The target was a polymerase nucleotidyl transferase domain-containing protein.

Target sequence: MNRENLVRTIKEILQSSGIKKAYLFGSFARNEKKYHDIDIAIKPPKDFSLLDLAHLENVLEDKTNKKIDIGTIDSIHPLVKKYVKKDLIALL

Starting binder sequence: SITFELKLGDTTYILEAEQSSPNTLNLRVYKKGEPDNPILQYDDVPSDLLLEVLSIMEKRIMELARTEKEKEKINLIFYDFYFVLRKLQ

Predicted structure:
């Protein structure tokens, strides 16, 4: 699946899951030739549990055949901020 | 080990993860300055149970929250904790 089809598929799944704000970050967002995973930052909806997040990751992995790692844009920990703030590209 | 700070009111809690074997983690929550008196402790958690144990831990810590703002903070810090433990392991 090429980059444009991956991005479209990810947008569709995020929207159907009730996500209203999301960004790509990391090596995939930088359009690097080699990447191991697709890093997504979301604003979680109200009452969105860790189990809901893990389910969303599984759906995305199933449809894209890529490793998906989801973080939040509301991150408060420095280690997570370090990963998320680089090279954000808006998805929603 | 990996530690996260969570301030609820005037009390600061530490969420700690420490590798106990190549494939297991010890997870603890304790008041800052009281590491030998954890309020929650889960030993030798395998990676395939990490999500379940973190969900249980979050539910237990939610009992300490006194405001909706504190509940939101707890939820966000457990997202961060899950992300770091999974991504960096």
């Amino acid at each position: 699946m090429n980059r444009e089809n991956l991005v479209r598929t990810i947008k569709e799944i995020l929207q159907s899951s009730g996500i209203k704000k999301a960004y790509l970050f990391g090596s995939f967002a930088r359009n690097e030739k080699k990447y191991h995973d697709i890093d997504i930052a979301i604003k979680p909806p109200k009452d969105f549990s860790l189990l809901d997040l893990a389910h969303l990751e599984n759906v995305l992995e199933d449809k894209t055949n890529k490793k998906i790692d989801i973080g939040t844009i509301d991150s408060i920990h420095p280690l997570v901020k370090k990963y998320v703030k680089k090279d954000l590209i808006a998805l929603l | 080990s990996i530690t996260f700070e969570l301030k609820l009111g005037d009390t600061t809690y530490i969420l700690e993860a420490e590798q106990s074997s190549p494939n297991t983690l010890n997870l603890r929550v304790y008041k800052k300055g009281e590491p030998d008196n954890p309020i929650l402790q889960y030993d030798d958690v395998p990676s395939d149970l990490l999500l379940e144990v973190l969900s249980i831990m979050e539910k237990r810590i939610m009992e300490l929250a006194r405001t909706e703002k504190e509940k939101e903070k707890i939820n966000l810090i457990f997202y961060d904790f899950y992300f770091v433990l999974r991504k960096l392991q």

All structures and binding effects described here were computed, and none was measured.

The first round tried D80Y, in the binder's second helix, and on this prediction binding would be far weaker. Asp80 had hydrogen-bonded to the target's Ser75 and to the backbone of its Ile76 and His77. The variant could not be placed reliably, perhaps because a bulky ring could not stand in for a small carboxylate against this loop.

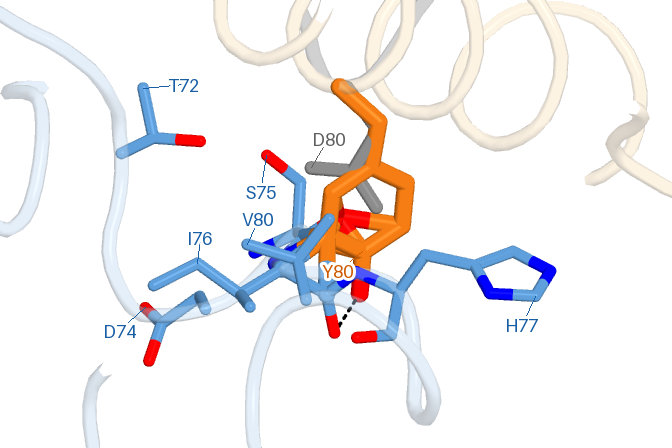
D80Y, with the old side chain gray, the new one orange and target residues, including Ser75, Ile76 and His77, blue. The close-ups each come from a single predicted structure, whose polar contacts are dashed; the description keeps to bonds found in a majority of the models.

For F83Q in round two, the computed call was that binding went sharply down. Phe83, also in the second helix, had rested against the target's Phe25, Val80, Tyr83 and the strand from Asp69 to Gly71. Glutamine gave no dependable complex, suggesting that a polar amide suited this largely nonpolar patch poorly.

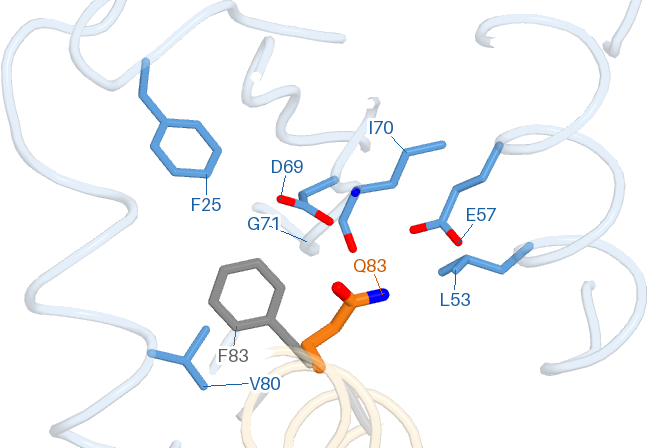
F83Q laid onto the earlier design's pose, with target residues including Phe25, Ile70 and Val80.

With the starting design still the baseline, L54A in round three greatly lowered predicted affinity. Leu54, in the binder's first helix, had only grazed target Leu50, so its contacts did not explain why the binding mode became uncertain. It may have supported the binder's own fold.

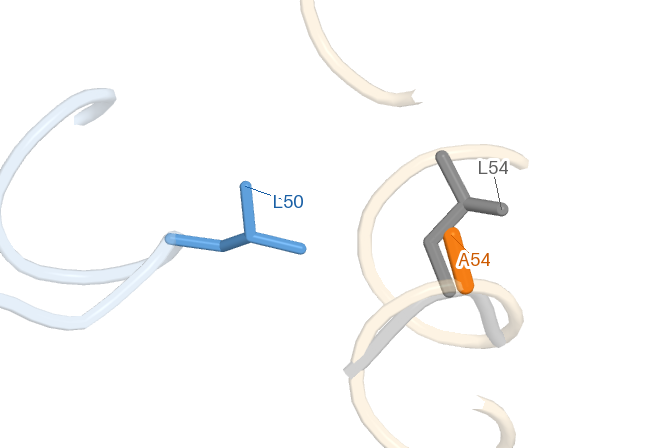
L54A laid onto the earlier design's pose, beside target Leu50.

For modelled binding, V84A in round four was highly detrimental. Val84, in the second helix, had made only glancing contact with target Leu79 and Val80, yet alanine left no trustworthy arrangement of the two proteins. Again, packing within the binder might have mattered more than direct contact.

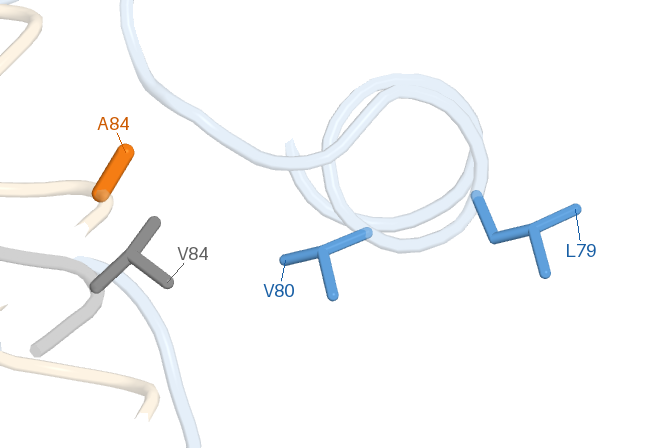
V84A with target Leu79 and Val80.

In round five, F83L lowered predicted binding steeply. Leucine kept the position hydrophobic, but the binder no longer had a well-defined seat on the target. The patch around target Phe25 and Gly71 probably needed the size or flat face of the ring as well.

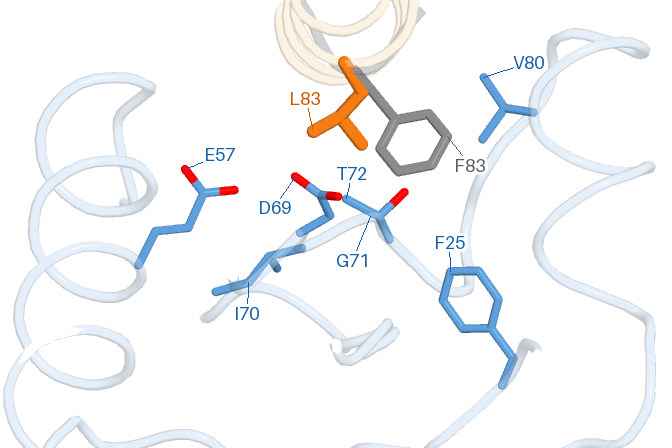
F83L laid onto the earlier design's pose, with target residues including Phe25, Gly71 and Val80.

After K73W in round six, predicted binding was, tentatively, unchanged. Lys73, in the second helix, had brushed target Ile76, whereas tryptophan packed against it. Meanwhile, binder Asp80 lost its hydrogen bond to target Ser75. Gain and loss may have cancelled, and the change was not kept.

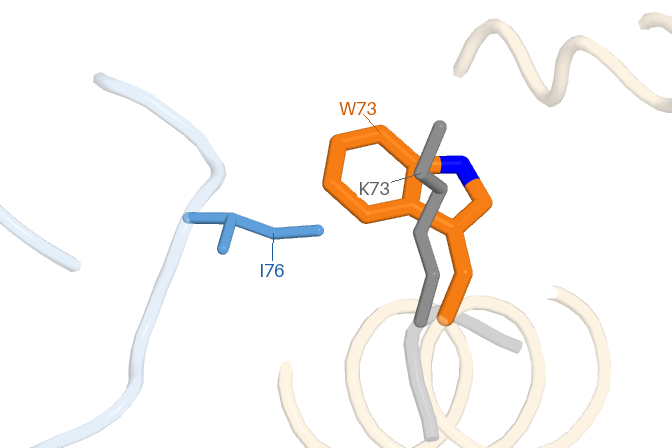
K73W with target Ile76.

Round seven tried L54K, which on this prediction would make binding much weaker. Leucine's faint contact with target Leu50 gave way to a complex that could not be modelled with confidence. That both alanine and lysine fared badly suggested a structural need for hydrophobic bulk here.

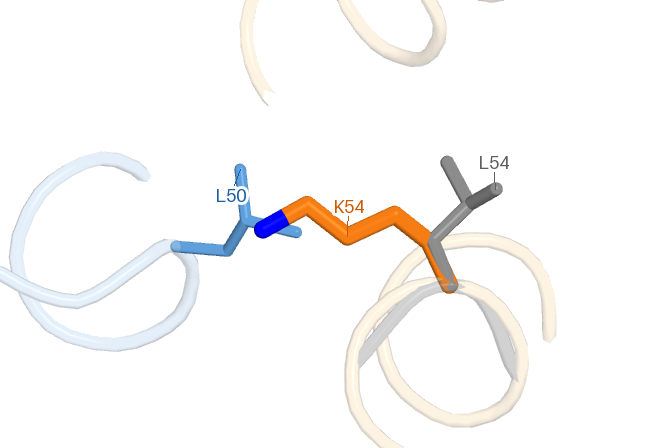
L54K laid onto the earlier design's pose, beside target Leu50.

The call for N75R in round eight was that predicted binding went up. Asn75, in the second helix, had scarcely reached target Phe48, while the longer, positive arginine lay against target Asp47 and formed a salt bridge. This apparently outweighed the new proximity of binder Glu68 to the same negative residue. The variant became the best design so far.

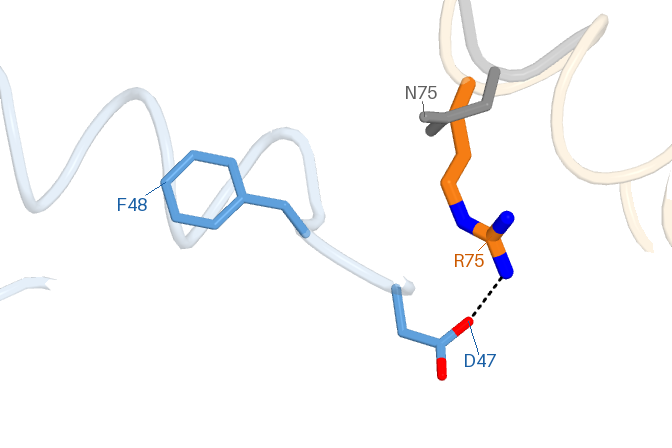
N75R with target Asp47 and Phe48.

Against that new baseline, K87Q in round nine lowered expected affinity. Lys87, near the end of the second helix, had formed salt bridges with target Asp37, Asp39 and Asp69. Neutral glutamine kept only a light touch on Asp69, so the cost likely came from leaving this acidic cluster without its partner.

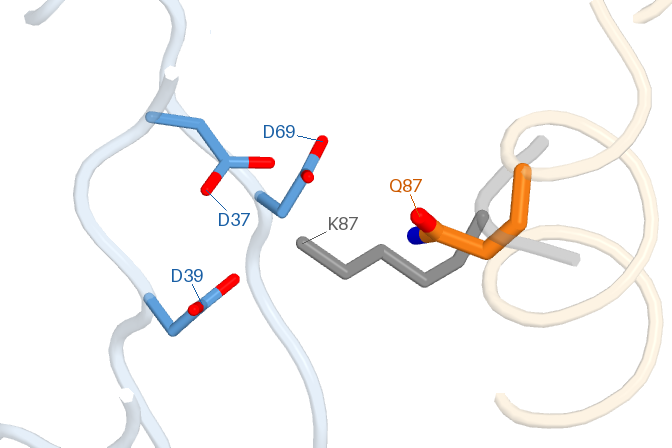
K87Q with target Asp37, Asp39 and Asp69.

For predicted binding, D80I in round ten was severely detrimental. Binder Asp80 had still been hydrogen-bonding to the backbone of target Ile76 and His77, which an isoleucine side chain cannot do, and no reliable complex emerged. Together with the tyrosine result, this pointed to a need for a compact hydrogen-bond acceptor.

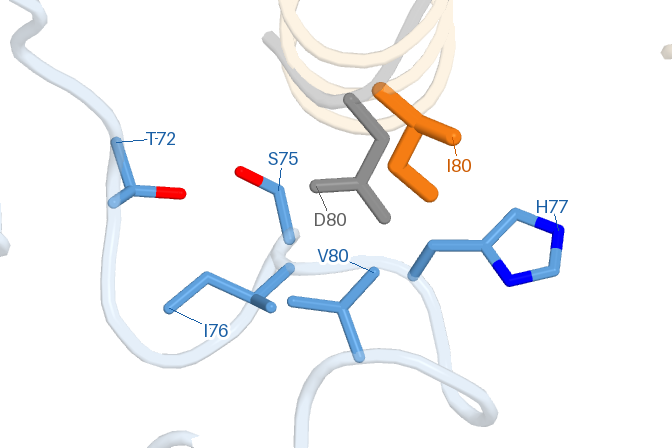
D80I with target residues including Ser75, Ile76 and His77.

In round eleven, Y82H raised computed binding. Tyr82, in the second helix, had packed against target Leu50 and Leu53, whereas the smaller histidine only skimmed these and Glu57. Elsewhere, binder Leu76 gained contact with target Ile76, and binder Arg86 settled against target Glu57 and formed a salt bridge with Glu61. Binder Leu51 lost contact with target Leu51, and target Asp47 lost both its bridge to binder Arg75 and its unfavorable closeness to binder Glu68. The benefit may therefore have come from a wider resettling of the interface. The change was carried forward with N75R.

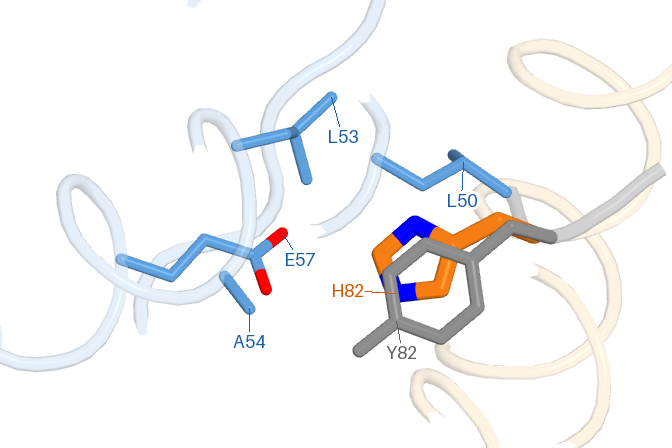
Y82H with target Leu50, Leu53, Ala54 and Glu57.

Modelled binding after E58D in round twelve appeared unchanged. Either acid at this first-helix position lay at the fringe of target Leu50. A new hydrogen bond from the backbone of binder Gln89 to target Lys67 brought no evident benefit, and the binder kept Glu58.

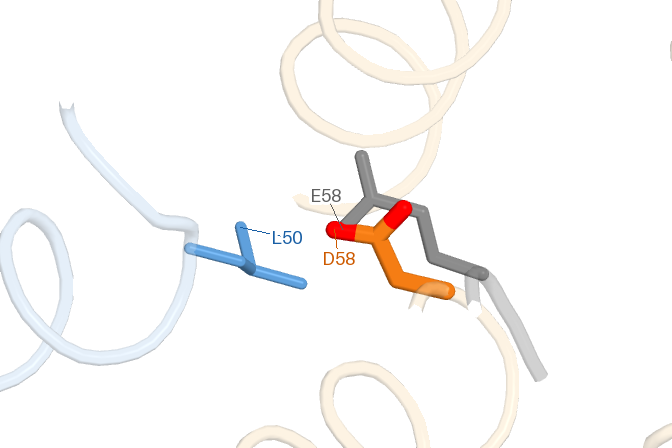
E58D with target Leu50.

Round thirteen tried H82K, and by this prediction binding would be far weaker. Binder His82 had only lightly met target Leu50, Leu53 and Glu57, yet lysine left the binder's placement in doubt. Those contacts explained little, though a flexible, charged chain may have sat less comfortably beside the leucines than either ring had.

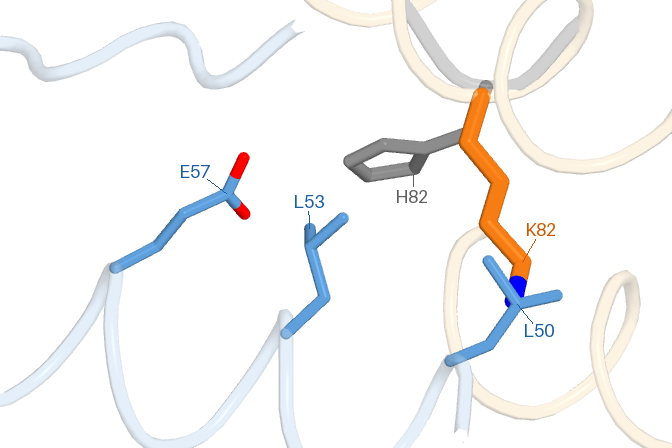
H82K laid onto the earlier design's pose, with target Leu50, Leu53 and Glu57.

For L51V in round fourteen, the computed call was that binding went up. Binder Leu51, in the first helix, had contacted target Leu50 and Ala54. Valine kept both and regained target Leu51, although binder Tyr79 stopped packing against target Phe48. The shorter, branched side chain perhaps fitted this hydrophobic helix face more neatly, and the change joined the best design so far.

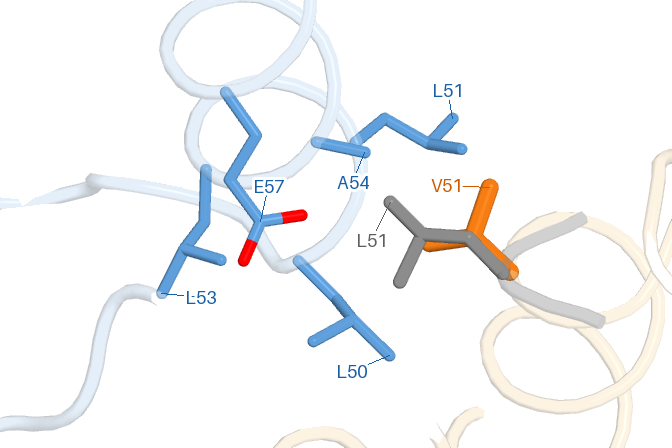
L51V with target residues including Leu50, Leu51 and Ala54.

Relative to that design, F83A in round fifteen lowered predicted affinity drastically. Binder Phe83 had covered target Phe25, Val80 and Asp69 through Gly71, and the alanine variant found no convincing placement. Like glutamine and leucine, a methyl group seemed unable to replace the ring.

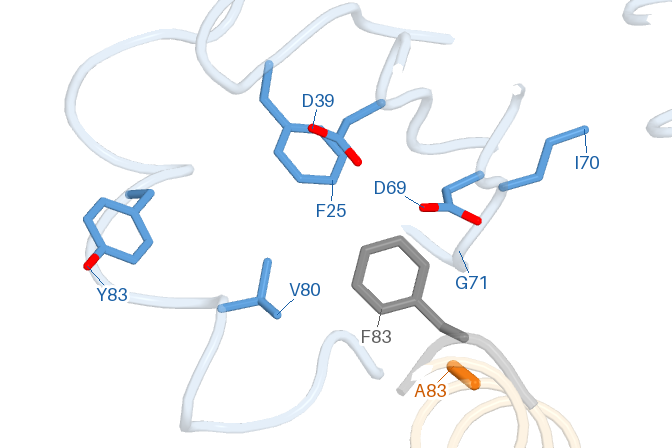
F83A with target residues including Phe25, Ile70, Gly71 and Val80.

For predicted binding, R86M in round sixteen was neutral. Arg86, in the second helix, had formed salt bridges with target Glu57, Glu61 and Asp69, plus hydrogen bonds with Lys67 and Ile68. Methionine merely brushed target Glu57, Lys67 and Asp69, while binder Phe83 regained contact with target Tyr83. The contacts did not explain so small an effect, although salt bridges can contribute little once the cost of shedding water is paid. The change was not kept.

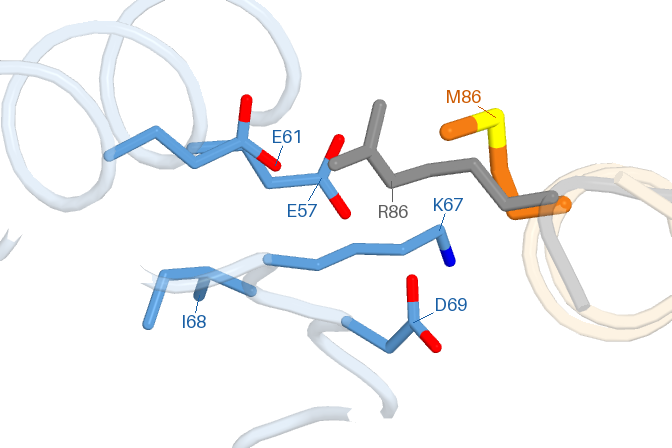
R86M with target Glu57, Glu61, Lys67, Ile68 and Asp69.

The best design overall carried L51V/N75R/Y82H and was predicted to bind far better than the starting design, with a confidently modelled interface.

Final binder sequence: SITFELKLGDTTYILEAEQSSPNTLNLRVYKKGEPDNPILQYDDVPSDLLVEVLSIMEKRIMELARTEKEKEKIRLIFYDFHFVLRKLQ

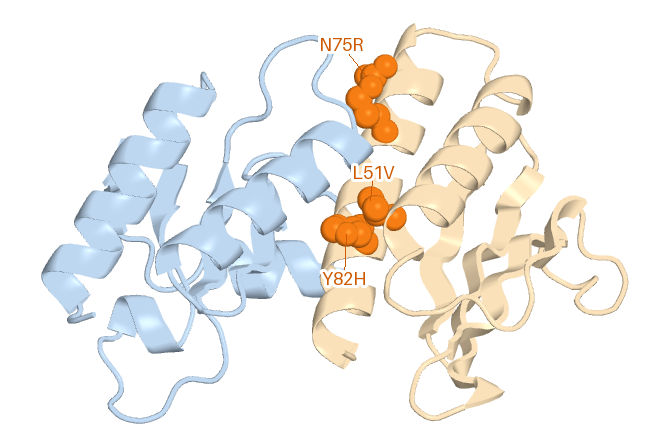
The whole final complex, with the target pale blue, the binder pale orange and the side chains changed by L51V/N75R/Y82H as orange spheres.

The predictions favored a binder anchored through its second helix: a small carboxylate at Asp80 for the backbone of target Ile76 and His77, an aromatic ring at Phe83 for the patch around target Phe25, and a positive charge at Lys87 for the target's aspartate cluster. Binder Phe4, Leu76, Ile77 and Tyr79 also lined the interface but were never varied.

Around these anchors, the predictions preferred valine at binder position 51, histidine at 82 and arginine at 75, although that arginine's salt bridge did not persist. Binder positions 58, 73 and 86 each tolerated the one substitution tried. The changes to avoid in the binder were putting hydrophobic or bulky residues at 80, removing the ring at 83, neutralizing Lys87, placing lysine at 54 or 82, and trimming Leu54 or Val84 to alanine, however little those two seemed to touch the target.